Substitutions in a nanobody directed at a terminase small subunit

The target was the terminase small subunit from unclassified Dolichocephalovirinae.

Target sequence: MAKTAAARAKAAPANIVRGPARAESDSRSTEVAVPAAPAILTPEDFRTIGEALNGTHWQADIAKLLLCSKSQVTRYLNKSRGLTPLVARQMREILLDRIAELATLLEMEGMPNAESDETQDAIRTILTVCDDLQQQKA

Starting nanobody, numbered sequentially rather than by an antibody scheme: EVQLVESGGGLVQPGGSLRLSCAASGYSFSAFNMGWYRQAPGKGREFVAAISIDGGTDYADSVKGRFTISRDNSKNTVYLQMNSLRAEDTAVYYCAALRVGRGIKQYWGQGTQVTVSS

All structures and binding effects described here were computed, and none was measured.

Round 1 put valine in place of Ile53 and lysine in place of Tyr59, both in the binder's CDR2. In silico, the variant's affinity declined relative to the starting design, which remained the incumbent. Ile53 had packed against the target's Leu86, while Tyr59 had only grazed its Ser69. The shorter valine may have covered that leucine less well, but the variant could not be placed reliably on the target, and neither substitution was tried alone.

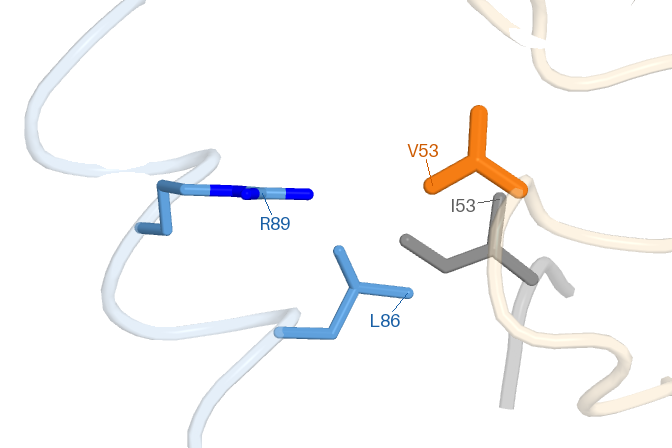
Valine (orange) in place of Ile53 (gray), with the target's Leu86 and Arg89 in blue. Throughout, dashed lines are the polar contacts of just the one model drawn; only those that persist from model to model count as bonds in the text.

Round 2 tried histidine in place of Ile104, in CDR3. The predicted affinity conferred by this substitution roughly equalled that of the incumbent, which was retained. Isoleucine had packed against target residues Glu93, Ile94 and Asp97, with a backbone hydrogen bond to Asp97. Histidine kept Glu93 and Ile94 but exchanged Asp97 for the target's Leu65, packing against it and bonding to its backbone. Elsewhere, binder Asp58 lost its packing against target Gln72. The gains and losses apparently cancelled.

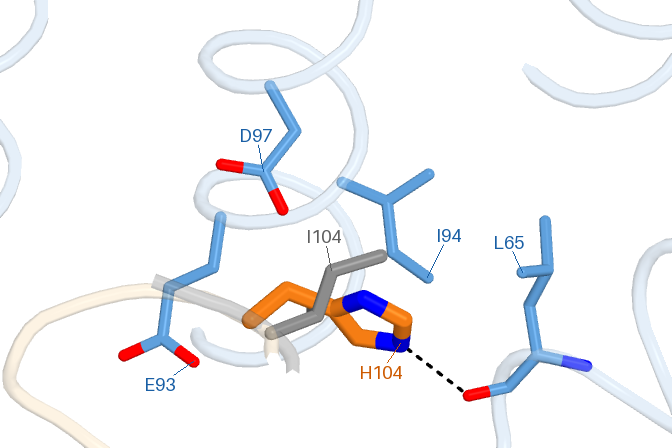
Histidine in place of Ile104, with the target's Leu65, Glu93, Ile94 and Asp97.

Round 3 combined isoleucine in place of Thr57, in CDR2, with phenylalanine in place of Leu98 and tyrosine in place of Gly103, in CDR3. With these substitutions, predicted binding suffered greatly, and no dependable complex emerged. Thr57 had merely brushed target Arg81, whereas Leu98 had rested on target Leu66 and Leu67, and the Gly103 backbone had bonded to target Gln134. Aromatic rings may have been too bulky for either CDR3 site.

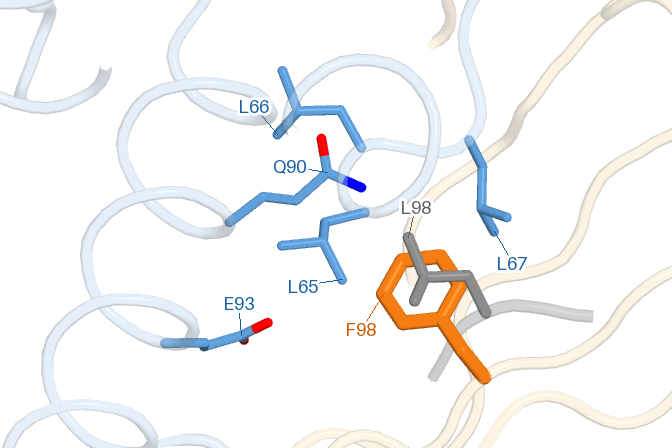
Phenylalanine in place of Leu98, with the target's Leu65, Leu66, Leu67, Gln90 and Glu93.

Round 4 made three substitutions in CDR3: glutamine in place of Gly101, tyrosine in place of Ile104 and glutamate in place of Gln106. After these, the binder was predicted to bind more tightly, and the variant became the incumbent. Tyr104 kept the packing against target Glu93, Ile94 and Asp97 and added Leu65, though the backbone bond to Asp97 disappeared. Position 101 traded a backbone bond to target Glu93 for a hydrogen bond to target Arg89, and position 106 gave up its bond to the backbone of target Lys64.

The binder also shifted, so that its Arg102 bonded to the backbone of target Gln135 and its Gly103 backbone to target Glu93. A broad ring with a polar tip plausibly suited the mixed hydrophobic and acidic surface facing position 104, but the credit belonged to the three substitutions together.

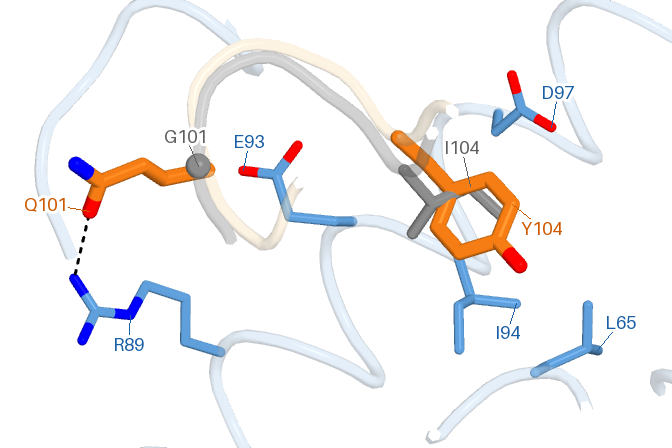
Tyrosine in place of Ile104 and glutamine in place of Gly101, with the target's Leu65, Arg89, Glu93, Ile94 and Asp97.

Round 5 put leucine in place of Phe32, in CDR1, and aspartate in place of Ser52, in CDR2. Computed affinity following the pair turned out higher, and both were carried forward. Serine had scarcely reached the target's Leu86, whereas the larger aspartate packed against it. Position 32 made no persistent contact before or after. The added packing may have helped, but aspartate is an unusual partner for leucine, and an indirect effect of Leu32 could not be excluded.

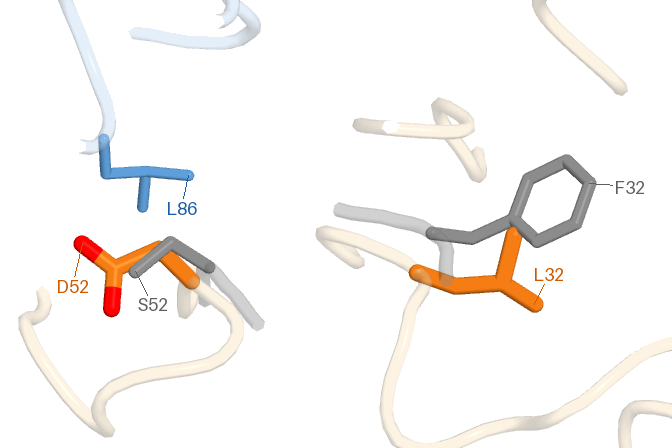
Aspartate in place of Ser52 and leucine in place of Phe32, with the target's Leu86.

Round 6 tried glutamate in place of Asn33, in CDR1, with isoleucine in place of Val100 and lysine in place of Tyr104, in CDR3. When these were introduced, the predicted verdict for binding was severe impairment. Asn33 had lain at the edge of target Leu66, Leu67, Leu86 and Gln90. Val100 had packed against the last two and made a backbone bond to target Arg89. No trustworthy arrangement was found for the variant. A charge beside the leucines, crowding at position 100 or loss of the tyrosine's packing could each have contributed.

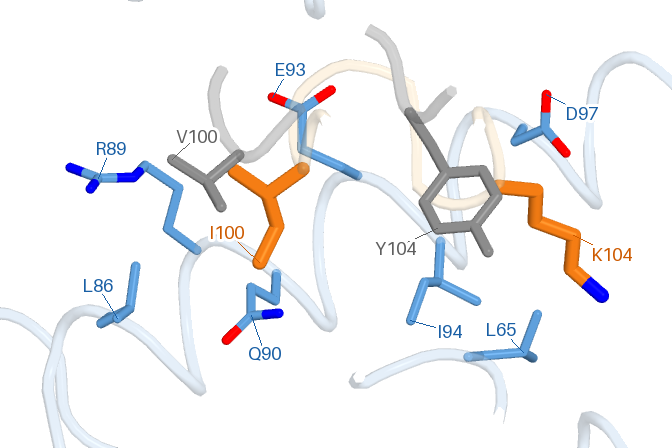
Lysine in place of Tyr104 and isoleucine in place of Val100, overlaid on the earlier design's pose, with target residues including Leu65, Leu86, Gln90 and Glu93.

Round 7 made a single substitution, isoleucine in place of Leu98. In silico, the variant's affinity improved over that of the incumbent, which it replaced. Both isomers packed against the target's Leu66 and Leu67, but a new hydrogen bond appeared between binder Asn33 and target Gln90. Isoleucine branches closer to the backbone than leucine, so it may have preserved the hydrophobic fit while letting neighbouring residues settle differently. Here shape mattered even with size and polarity held constant.

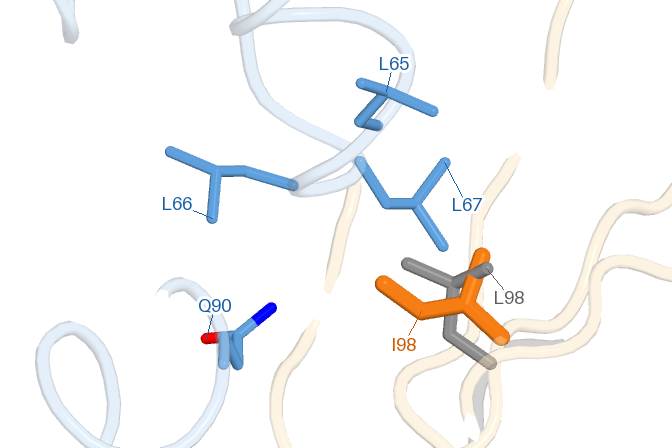
Isoleucine in place of Leu98, with the target's Leu65, Leu66, Leu67 and Gln90.

Round 8 put tryptophan in place of Ala50, in CDR2, with phenylalanine in place of Ala97 and asparagine in place of Gly103, in CDR3. The modelled affinity conferred by this set trailed far behind that of the incumbent. Ala50 had packed against target Leu67, Ala97 had lightly touched the same leucine, and the Gly103 backbone had bonded to target Glu93. The variant had no convincing placement, so explanations remained inferences: large rings probably left too little room for Leu67, and asparagine may have restricted the loop.

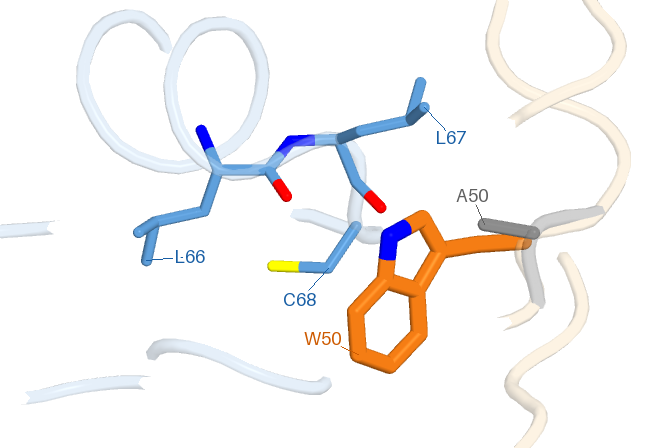
Tryptophan in place of Ala50, overlaid on the earlier design's pose, with the target's Leu66, Leu67 and Cys68.

Round 9 combined glycine in place of Asp54, in CDR2, with valine in place of Arg102 and histidine in place of Tyr104. Under this combination, predicted binding suffered heavily, and the structure of the complex was left uncertain. Asp54 had only skimmed target Leu86. Valine's side chain could not reproduce the arginine's hydrogen bond to target Gln135, and histidine offered less packing surface than tyrosine. Since histidine had matched isoleucine in round 2, there was little ground for blaming it alone.

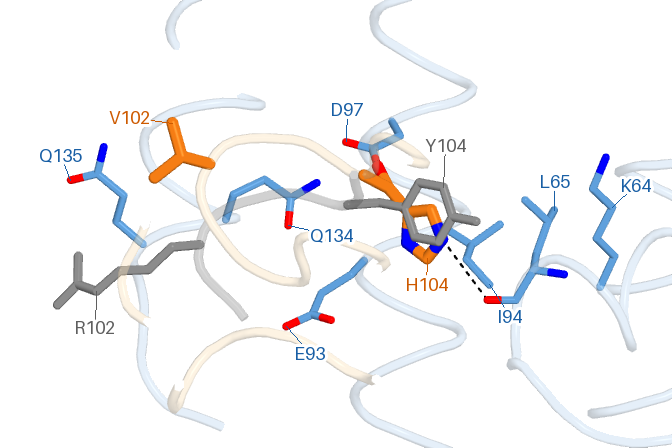
Histidine in place of Tyr104 and valine in place of Arg102, with target residues including Leu65, Glu93, Ile94, Asp97 and Gln135.

Round 10 put lysine in place of Gly35, in CDR1, with tryptophan in place of Ile98 and proline in place of Arg102. After these, the binder was expected to bind far more loosely, and it found no well-defined seat on the target. Gly35 had sat just within reach of target Leu67, which Ile98 had covered along with Leu66. A long charged chain and a large ring may both have crowded that hydrophobic patch, while proline removed the side chain that had bonded to target Gln135.

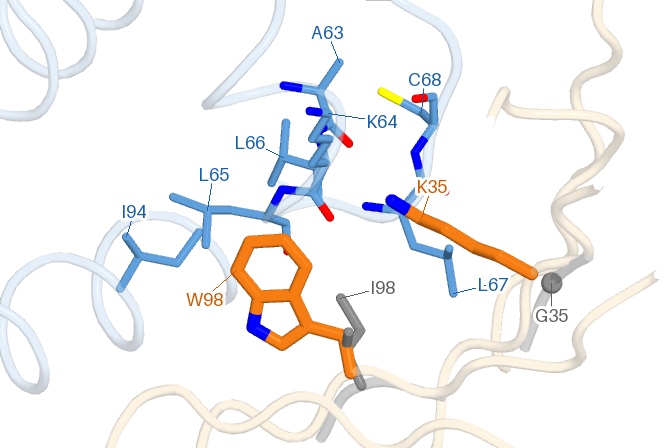
Tryptophan in place of Ile98 and lysine in place of Gly35, overlaid on the earlier design's pose, with the target's Ala63 through Cys68 and Ile94.

Round 11 tried proline in place of both Ala50 and Ile98, and lysine in place of Arg102. Predicted affinity following these substitutions turned out much lower. The binder sat differently, with Pro50 against target Leu67 and Cys68, and Pro98 against Leu67 but no longer Leu66. Lys102 left target Gln135 to pack against Gln136 and Lys137 and bond to the latter's backbone. Proline constrains the backbone and lacks an amide hydrogen, so it may have distorted the binding surface in a way the new contacts could not offset.

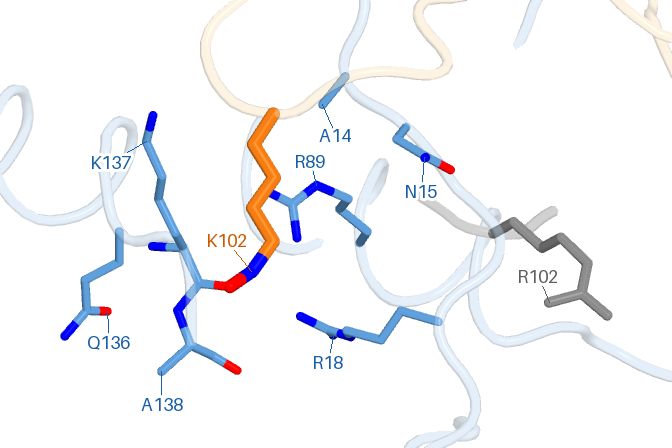
Lysine in place of Arg102, with the old binder overlaid on the new pose and target residues including Gln136, Lys137 and Ala138.

Round 12 put phenylalanine in place of Tyr59, tyrosine in place of Arg102 and glycine in place of Tyr104. When these were introduced, the computed verdict for binding was essentially no change, and the incumbent stayed. Glycine kept only faint contact with the target surface that Tyr104 had covered, and Phe59 lost a marginal touch on target Ser69. Binder Asn33 and Val100 lost their contacts with target Gln90, and Val100 its bond to target Arg89.

In return, Tyr102, though no longer bonded to target Gln135, packed against Gln134 and made a backbone bond to Glu93. Binder Gln101 bonded to the Gln134 backbone, and binder Glu106 packed against target Lys64. These contacts seemed to compensate, suggesting that CDR3 had more than one workable arrangement.

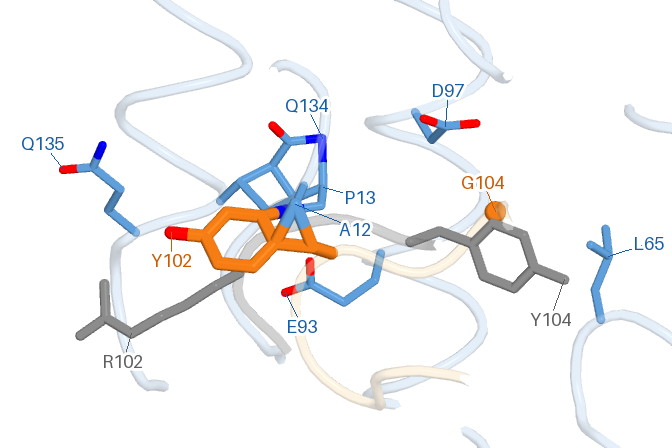
Glycine in place of Tyr104 and tyrosine in place of Arg102, with the old binder overlaid on the new pose and target residues including Leu65, Glu93, Asp97, Gln134 and Gln135.

Round 13 combined isoleucine in place of Asp58, in CDR2, with glycine in place of Ala97 and lysine in place of Arg102. In silico, the variant's affinity declined steeply relative to the incumbent. Asp58 had bonded to the side chain and backbone of target Ser69, packed against Gln72 and formed a salt bridge with Arg75. In the variant's altered orientation, Ile58 lay against target Ala60 and Lys64, Gly97 had no lasting contact, and Lys102 only grazed target Leu86. Loss of the aspartate's polar network was a plausible cause, although it was not isolated.

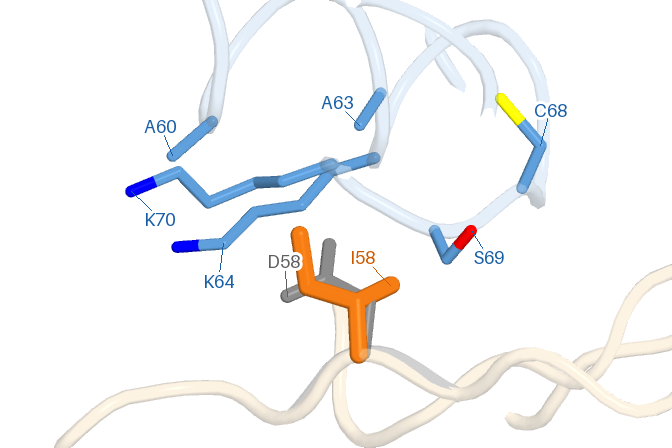
Isoleucine in place of Asp58, with the old binder overlaid on the new pose and target residues including Ala60, Lys64 and Ser69.

Round 14 tried threonine in place of Tyr104 on its own. The predicted affinity conferred by threonine trailed that of the incumbent. It still packed against target Glu93 and Ile94, and it bonded to Asp97 through both backbone and side chain. However, it did not reach target Leu65, which binder Ile98 now contacted, and binder Asn33 lost its bond to target Gln90. The new hydrogen bonds apparently did not repay these losses, and the other CDR3 contacts that accompanied glycine in round 12 did not appear.

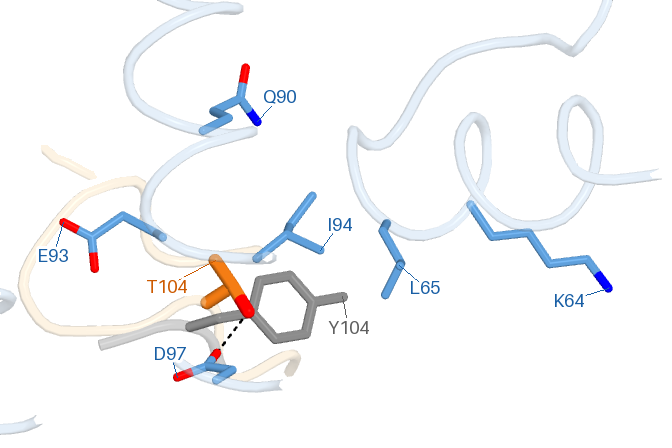
Threonine in place of Tyr104, with the target's Lys64, Leu65, Gln90, Glu93, Ile94 and Asp97.

Round 15 put tryptophan in place of both Asp58 and Tyr59, and proline in place of Ile98. With this set, modelled binding suffered greatly, and no credible complex was obtained. Tyr59 had made little contact, but tryptophan could not reproduce the bonds from Asp58 to target Ser69 and Arg75, and proline probably covered target Leu66 and Leu67 less well than isoleucine. Polar and hydrophobic anchors may thus have been disturbed together.

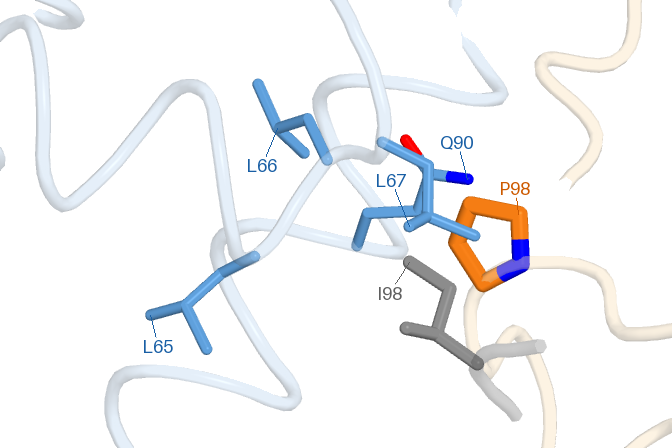
Proline in place of Ile98, with the target's Leu65, Leu66, Leu67 and Gln90.

The best design overall was the incumbent from round 7, carrying Leu32, Asp52, Ile98, Gln101, Tyr104 and Glu106. It was predicted to bind far better than the starting nanobody, and its interface was modelled with confidence.

Final sequence: EVQLVESGGGLVQPGGSLRLSCAASGYSFSALNMGWYRQAPGKGREFVAAIDIDGGTDYADSVKGRFTISRDNSKNTVYLQMNSLRAEDTAVYYCAAIRVQRGYKEYWGQGTQVTVSS

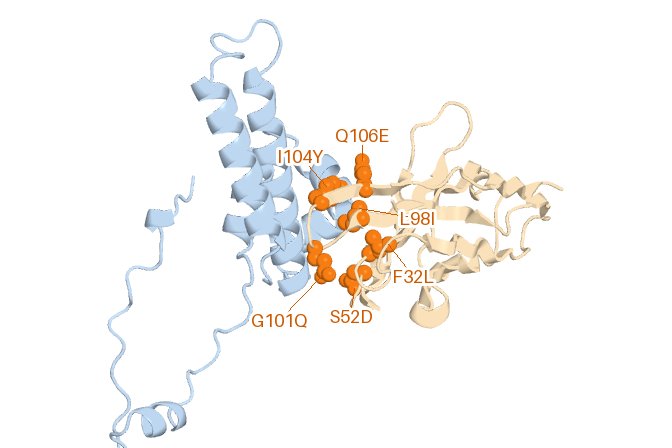
The whole final complex, with the target pale blue, the binder pale orange and the side chains that differ from the start as orange spheres.

Taken together, the predictions favored a close hydrophobic fit around the target's Leu66, Leu67 and Cys68, supplied by the binder's Ile98, a small Ala50 and the framework aromatics Tyr37 and Phe47, which were never varied. They favored keeping aspartate at binder position 58, facing target Ser69 and Arg75, and covering target Leu86 with the branched Ile53 and Val100 alongside Asp52. The neutral amide of binder Asn33 served target Gln90. At position 104, tyrosine spanned target Leu65, Glu93, Ile94 and Asp97 and was preferred to threonine, although glycine was tolerated with accompanying substitutions. Nearby, binder Arg102 and the Gly103 backbone supplied hydrogen bonds.

The predictions disfavored designs with large side chains at binder positions 35, 50, 97 or 98, prolines at 50, 98 or 102, a hydrophobic residue at 58, or a replacement for Gly103. Each of those warnings came from substitutions made in combination, whereas the clearest predicted gain from a single substitution came from a subtle change of shape, isoleucine in place of Leu98.